Substitutions in an antibody Fv against a DUF3168 protein

The target is a DUF3168 domain-containing protein from Actinomycetes, possibly a single domain of it.

Target sequence: MPVLAAWPPAARIVGAVVDDVGTVVGETGTDLLVLLQGGQRVIRVRRIGGTDDRVTDIARIDVRVYAVDLSNAEVGSESVRQCLLSGPVATAHGVLDRAETEVGPQEVPSPDPENYRVVSATYRVSVRRR

Starting Fv sequence: VH: EVQLVESGAEVKKPGSSVKVSCKASGGTFRNYKISWVRQAPGQGLEWMGRINIRNRITRYAQKFQGRVTITADESTSTAYMELSSLRSEDTAVYYCARTEFIDFTEVLDYWGQGTTVTVSS VL: QSALTQPASVSGSLGQSVTISCTGTSSDVGFYAGVSWYQQHPGKAPNLMIYDTNRASGVSNRFSGSKSGNTASLTISGLQAEDEADYYCSSRGNNDTTVFGGGTKLTVL

Modelled complex:
Amino acid sequence: MPVLAAWPPAARIVGAVVDDVGTVVGETGTDLLVLLQGGQRVIRVRRIGGTDDRVTDIARIDVRVYAVDLSNAEVGSESVRQCLLSGPVATAHGVLDRAETEVGPQEVPSPDPENYRVVSATYRVSVRRR
Amino acid sequence: EVQLVESGAEVKKPGSSVKVSCKASGGTFRNYKISWVRQAPGQGLEWMGRINIRNRITRYAQKFQGRVTITADESTSTAYMELSSLRSEDTAVYYCARTEFIDFTEVLDYWGQGTTVTVSS
Amino acid sequence: QSALTQPASVSGSLGQSVTISCTGTSSDVGFYAGVSWYQQHPGKAPNLMIYDTNRASGVSNRFSGSKSGNTASLTISGLQAEDEADYYCSSRGNNDTTVFGGGTKLTVL
Repeated sequence: MPVLAAWPPAARIVGAVVDDVGTVVGETGTDLLVLLQGGQRVIRVRRIGGTDDRVTDIARIDVRVYAVDLSNAEVGSESVRQCLLSGPVATAHGVLDRAETEVGPQEVPSPDPENYRVVSATYRVSVRRR
Repeated sequence: EVQLVESGAEVKKPGSSVKVSCKASGGTFRNYKISWVRQAPGQGLEWMGRINIRNRITRYAQKFQGRVTITADESTSTAYMELSSLRSEDTAVYYCARTEFIDFTEVLDYWGQGTTVTVSS
Repeated sequence: QSALTQPASVSGSLGQSVTISCTGTSSDVGFYAGVSWYQQHPGKAPNLMIYDTNRASGVSNRFSGSKSGNTASLTISGLQAEDEADYYCSSRGNNDTTVFGGGTKLTVL
């Protein structure tokens, strides 16, 4: 069977740390509108840069929070930031050692602004395998 | 050693509320998720909701939305479940259970001893 | 409440194998990777046995879990009298809530 697109390891770790703030998605084929219609936030986590070695990864991570209304997306994005900044945590996918905010939560253009709003933030994270 | 200890049995009248506590020890509480699961006599397990301690986000089963409130107090390492507008059908054993690792799956690896709540006139 | 579908009961003889199924949908069993299995003896809290395809700590290698599409399975080999219990599956759905199956009573003959 073909392998679906997978998150890089740093994005998986970040996704696990911010779980429950919204539905974290990293696989293609997930219907964004179906999730949002249930009143939930949706979170996409994407590595957008950085370097790594076999032990420590210093990654630049974009976290986007989607919600039907902007206030909910803003609350979600701040919750993501607080989760990431609140200290080291082990996850099933590896360890988040440290996170720093590079670009704070801000609204970005939505592909479908009549149906949902998008708030983005960028983080620099240090992660390692367990 | 991780332990979850729940508050004692309760007898309640219809229309009232109950608040069950779940005190955790033996780990790092803020990394837990605490779920509440109930079981009516002779029936199966029924998931009520969860709180993610680290981010304080709650999720509730649709059946209980509007009647259940799950909270936590990090200073006492205690989670709470409050169920309002009690009916006789709410007579059950109420369990708390936790997930040790932060991930996308819900793995209830430690359970409290259960709290019997009896709703009768 | 809608539960994952499990057979109400299964039985097997000492030393044999049984398989308990847990069928859901692409919105629950088929959405995330893991389905968890719990054993409950009368009067006791449930015990985690399997999460995804992994055994919980201290669980005999006679217990194994698998999943194909929207159906998960718990297989117990080498049945022993102590395996007689109720078994529940659970799954996290795409709405980030969790649902249990209706439960399966295993009788060891």

The site centers on an acidic loop pair, Asp19 and Asp20, and includes Gly15 and Ala16 in a helix, Thr23 and Val24 in a loop, and Val89 in a strand. The starting Fv meets the acidic pair with HC Lys33, HC Arg50 and LC Arg92.

HC and LC mark the binder's heavy and light chains, and unprefixed residues belong to the target. Numbering is sequential along each chain. The parent is the best design so far. All structures here are modeled, so read every effect on binding as a prediction rather than a measurement.

1. Problem: Is HC N31D bad news for predicted binding? Solution: Yes, very bad news. In the parent, HC Asn31 of CDR-H1 rests against Val89. Aspartate keeps the shape but adds a negative charge, and the Fv can no longer be placed reliably on the target. This parent may be unable to accommodate the charge, though the cause is uncertain.

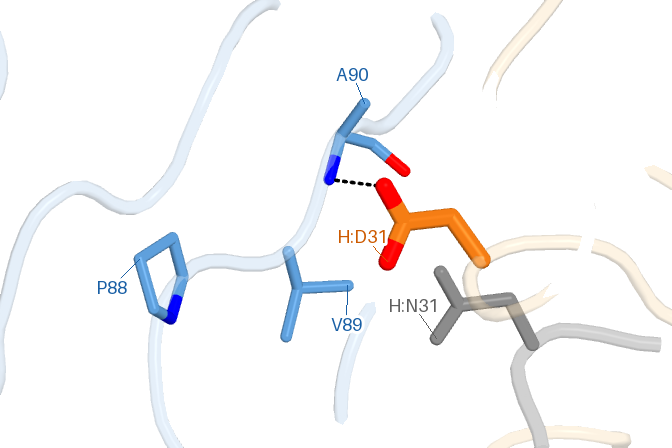
HC N31D, with the old side chain in gray, the new one in orange, and target Pro88, Val89 and Ala90 in blue. Here and below, any dashes link polar atoms that lie close in one sampled model; the text counts only contacts that most of the models share.

2. Problem: HC E106R: good idea or bad idea for binding? Solution: Bad idea; predicted binding drops sharply. HC Glu106 in CDR-H3 has no steady partner on the target. Arginine might seem to suit the nearby Asp19 and Asp20, yet this design has no dependable pose, so contacts cannot explain the loss. Opposite charge alone is evidently not enough.

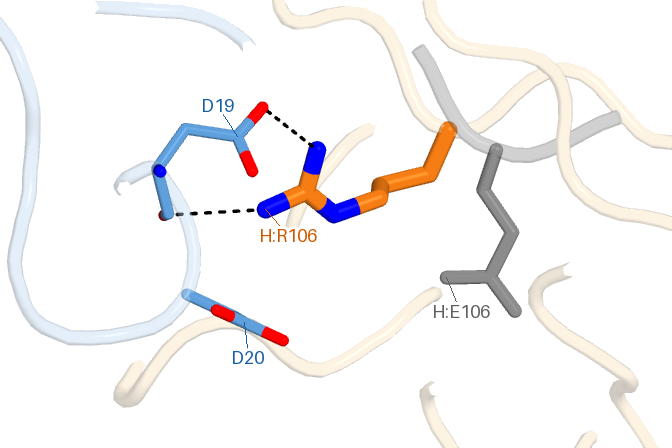
HC E106R with target Asp19 and Asp20.

3. Problem: Which direction does the modeled affinity move with HC R30I? Solution: Steeply downward. HC Arg30 in CDR-H1 hydrogen-bonds to the backbone and side chain of Ser86. Isoleucine's side chain cannot make such bonds, and the placement of the Fv becomes uncertain. This parent may depend on that polar attachment.

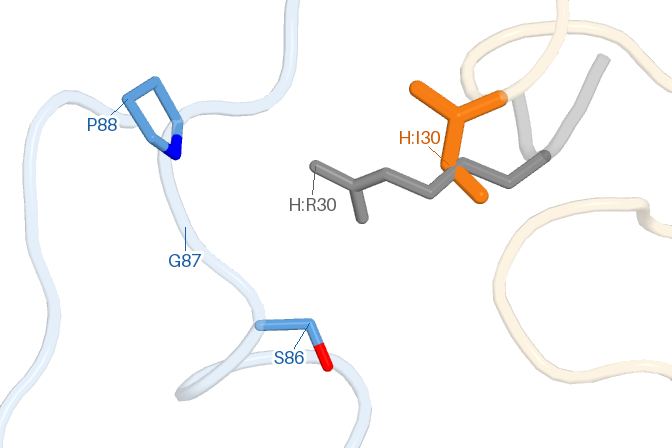
HC R30I with target Ser86, Gly87 and Pro88.

4. Problem: May I ask whether LC D96K is bad news for binding? Solution: Yes, binding is predicted to weaken. LC Asp96 in CDR-L3 lies against Thr23 and hydrogen-bonds to it. With lysine, no trustworthy arrangement emerges. A short hydrogen-bond acceptor probably suits Thr23 better than a long cation, despite the acidic neighborhood. The starting Fv remains the parent.

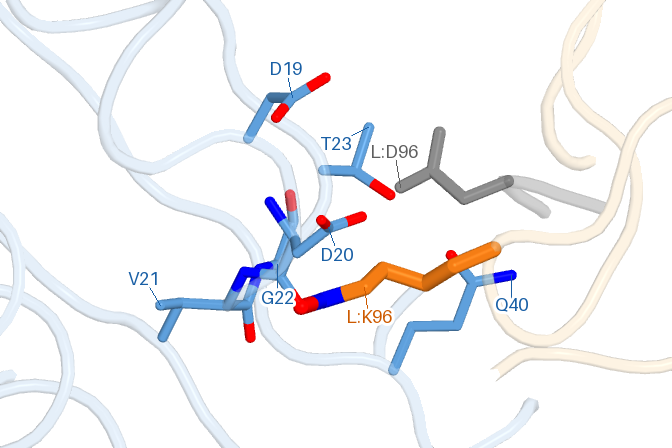
LC D96K with target Asp19 through Thr23, and Gln40.

5. Problem: Is HC E106Y a good idea or a bad one? Solution: A good idea; predicted affinity rises greatly. Where glutamate had no lasting contact, tyrosine packs against Asp19 and hydrogen-bonds to its side chain and backbone. A neutral ring with a hydroxyl likely fits here in a way that neither glutamate nor arginine does. The pose also shifts: HC Glu100 meets Ala92, and HC Phe101 settles onto Gly15 and Ala16. Lost are the salt bridge from HC Lys33 to Asp20 and the hydrogen bonds from HC Arg30 to the Ser86 side chain and from HC Asn52 to the Asp19 backbone. This design becomes the parent.

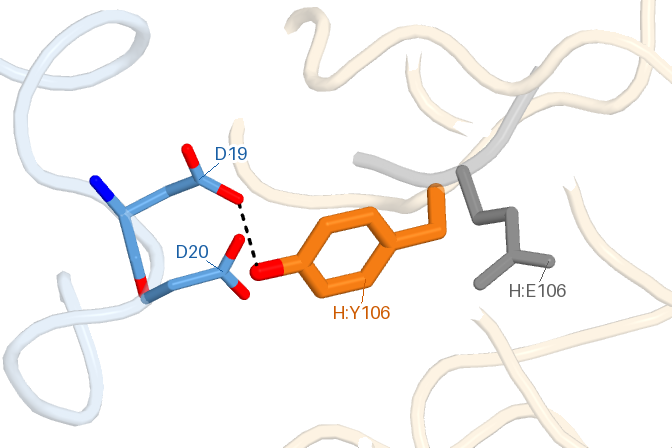
HC E106Y with target Asp19 and Asp20, the old binder laid onto the new pose.

6. Problem: Which way does the computed affinity go with LC R92T? Solution: Far downward. In the current parent, LC Arg92 of CDR-L3 hydrogen-bonds to the Val24 backbone. Threonine, presumably too short to reach, makes no steady contact. HC Ile57, HC Glu100 and LC Asn95 also lose their packing against Asp20, Ala92 and Gln40, respectively. New contacts elsewhere with Asp20, Arg12 and Glu27 do not compensate, and arginine stays.

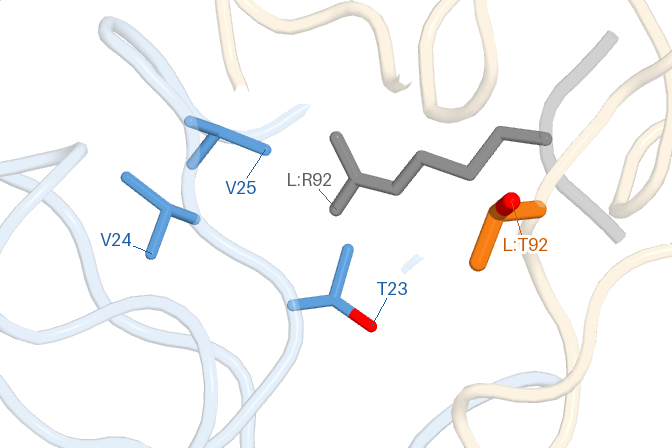
LC R92T with target Thr23, Val24 and Val25.

7. Problem: Is HC F104Y bad news for modeled binding? Solution: No, neither good nor bad. Either ring at this CDR-H3 position lies against Arg12, Val24, Val25 and Gly26. Tyrosine adds a hydrogen bond to Arg12, while LC Asn95 loses its bond to Gln40. The shared ring packing seems to be what matters, and the parent keeps phenylalanine.

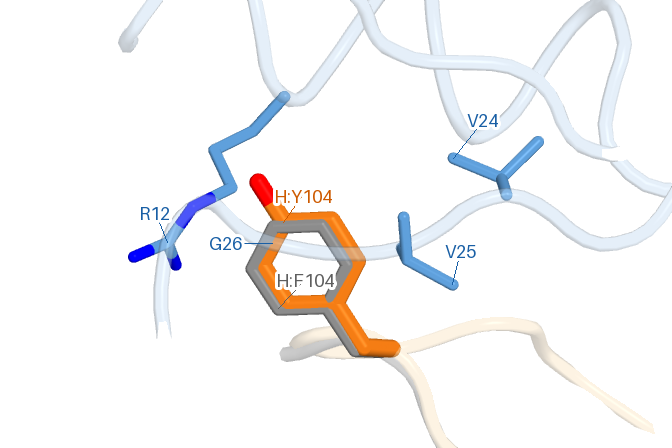
HC F104Y with target Arg12, Val24, Val25 and Gly26.

8. Problem: LC N95K: good idea or bad idea? Solution: Neither, really; predicted binding holds steady. LC Asn95 in CDR-L3 touches Gln40 and hydrogen-bonds to it. Lysine keeps the packing without the bond, which suggests that the bond contributes little. The parent is unchanged.

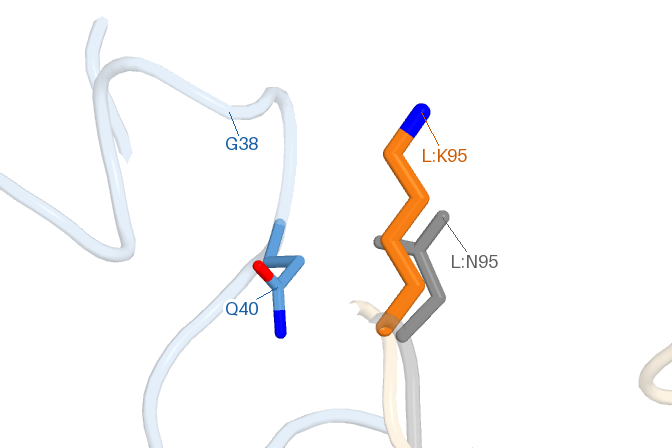
LC N95K with target Gly38 and Gln40.

9. Problem: In which direction does the expected affinity move with HC N31D, now that the parent carries HC E106Y? Solution: Upward. Here HC Asn31 only grazes Val89 and Ala90, whereas aspartate packs against both and hydrogen-bonds to the Ala90 backbone. The same substitution fares very poorly in design 1, so the shifted pose probably brings a backbone NH within reach of the carboxylate. The bond from LC Asn95 to Gln40 is lost. HC N31D+E106Y becomes the parent.

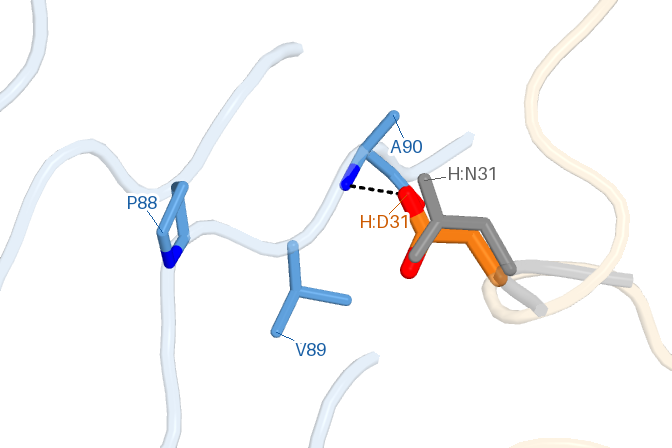
HC N31D with target Pro88, Val89 and Ala90.

10. Problem: Would HC E100V be bad news for binding? Solution: Yes, the predicted loss is large. HC Glu100 in CDR-H3 sits against Ala92 and hydrogen-bonds to its backbone. Valine, short and nonpolar, keeps neither contact. The pose shifts, HC Asp31 lets go of Ala90, and LC Asp96 loses its bond to Thr23. Glutamate appears to help orient the whole Fv, and it is retained.

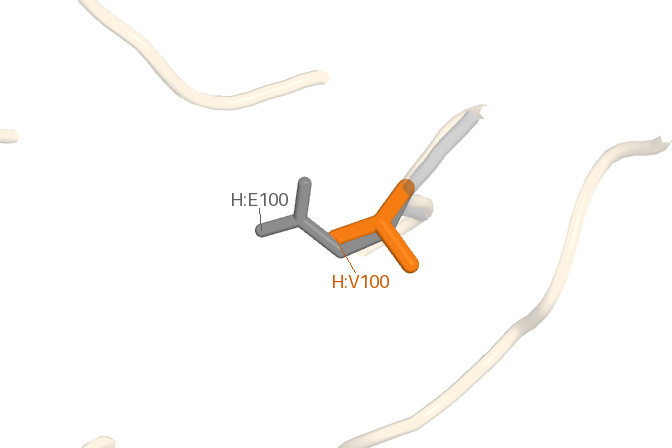
HC E100V, with the old binder laid onto the new pose and no target residue near enough to draw.

11. Problem: Good idea or bad idea for binding: HC F101Y? Solution: Bad idea; computed binding drops. HC Phe101 in CDR-H3 covers Gly15, Ala16, Asp19 and Val24, but tyrosine keeps only Ala16 and Asp19. Packing also disappears between HC Glu100 and Ala92 and between HC Phe104 and Arg12. The snug fit against the helix may leave no room for a hydroxyl, so phenylalanine stays.

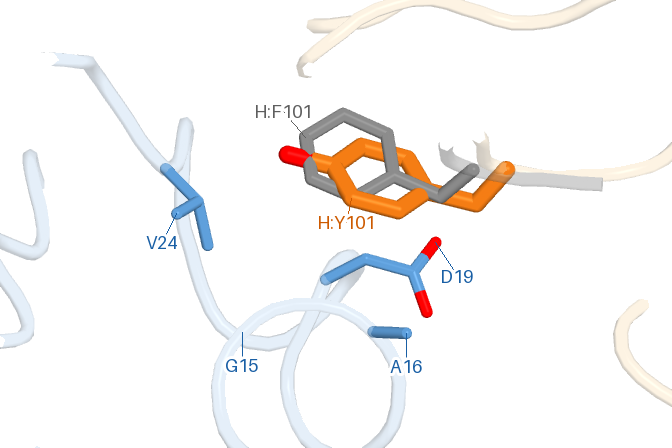
HC F101Y with target Gly15, Ala16, Asp19 and Val24.

12. Problem: Where does the predicted affinity go with HC N55V? Solution: Upward. HC Asn55 in CDR-H2 merely brushes Asp20 and Cys83, and valine touches these and Asp19 just as lightly, so its own contacts explain little. Nearby, however, HC Asn52 and HC Arg54 gain hydrogen bonds to the backbones of Asp19 and Val17, respectively, and HC Arg59 gains a salt bridge to Asp20. Valine may help seat the loop, outweighing the lost packing of HC Asp31 against Ala90. The substitution joins the parent.

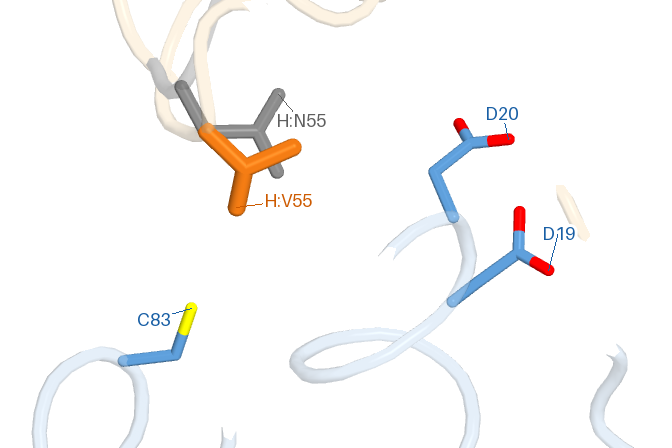
HC N55V with target Asp19, Asp20 and Cys83.

13. Problem: May I ask whether HC F104Y is bad news in this parent? Solution: No, predicted binding is about the same. Tyrosine again preserves the packing against Arg12, Val24, Val25 and Gly26 and adds a hydrogen bond to Arg12. Nothing is lost elsewhere this time, so the bond may only repay the cost of taking its partners out of water. The substitution is not kept.

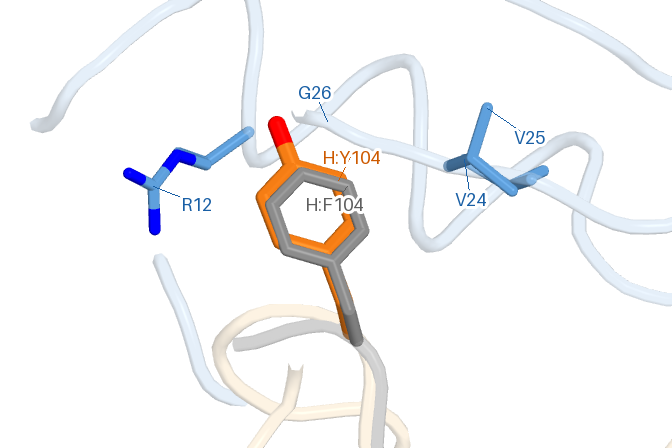
HC F104Y with target Arg12 and Val24 through Gly26.

14. Problem: LC N95P: good idea or bad idea for binding? Solution: Neither; modeled binding holds steady. LC Asn95 now only skims Gly38 and Gln40. Proline packs against Gln40, and LC Asp96 is no longer close to the like charge of Asp19, yet there is no net gain. As with lysine, the position appears tolerant, and the parent stands.

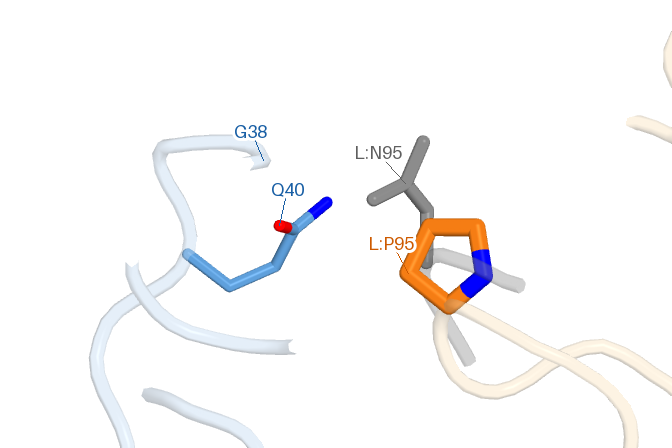
LC N95P with target Gly38 and Gln40.

The best overall is design 12, HC N31D+N55V+E106Y, which has a confidently modeled interface and is predicted to bind far better than the starting Fv.

Final sequence: VH: EVQLVESGAEVKKPGSSVKVSCKASGGTFRDYKISWVRQAPGQGLEWMGRINIRVRITRYAQKFQGRVTITADESTSTAYMELSSLRSEDTAVYYCARTEFIDFTYVLDYWGQGTTVTVSS VL: QSALTQPASVSGSLGQSVTISCTGTSSDVGFYAGVSWYQQHPGKAPNLMIYDTNRASGVSNRFSGSKSGNTASLTISGLQAEDEADYYCSSRGNNDTTVFGGGTKLTVL

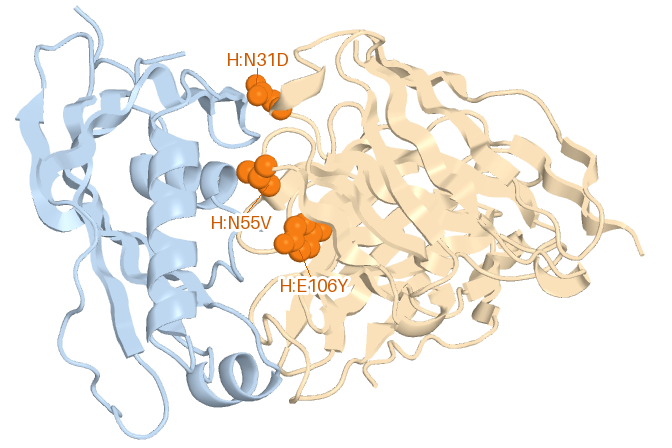
The whole final complex, with the target in pale blue, the binder in pale orange, and the side chains that differ from the start as orange spheres.

The predictions favor a binder that surrounds Asp19 and Asp20 with basic and hydrogen-bonding side chains: HC Lys33 and HC Tyr106 at Asp19, and HC Arg50, HC Asn52 and HC Arg59 at Asp20. Aromatic rings cover the neighboring helix and loop, with phenylalanine preferred at HC 101 and either phenylalanine or tyrosine accepted at HC 104. Polar side chains that reach the target backbone also appear to carry the interface: HC Glu100 at Ala92, LC Arg92 at Val24 and, once HC Tyr106 is present, HC Asp31 at Ala90. Valine is favored over asparagine at HC 55, while LC 95 accepts asparagine, lysine or proline.

The predictions disfavor short replacements for HC Glu100 or LC Arg92 and a hydroxyl on HC Phe101. In the starting Fv they also disfavor isoleucine at HC 30, aspartate at HC 31, and positive charge at HC 106 or LC 96, however acidic the site looks.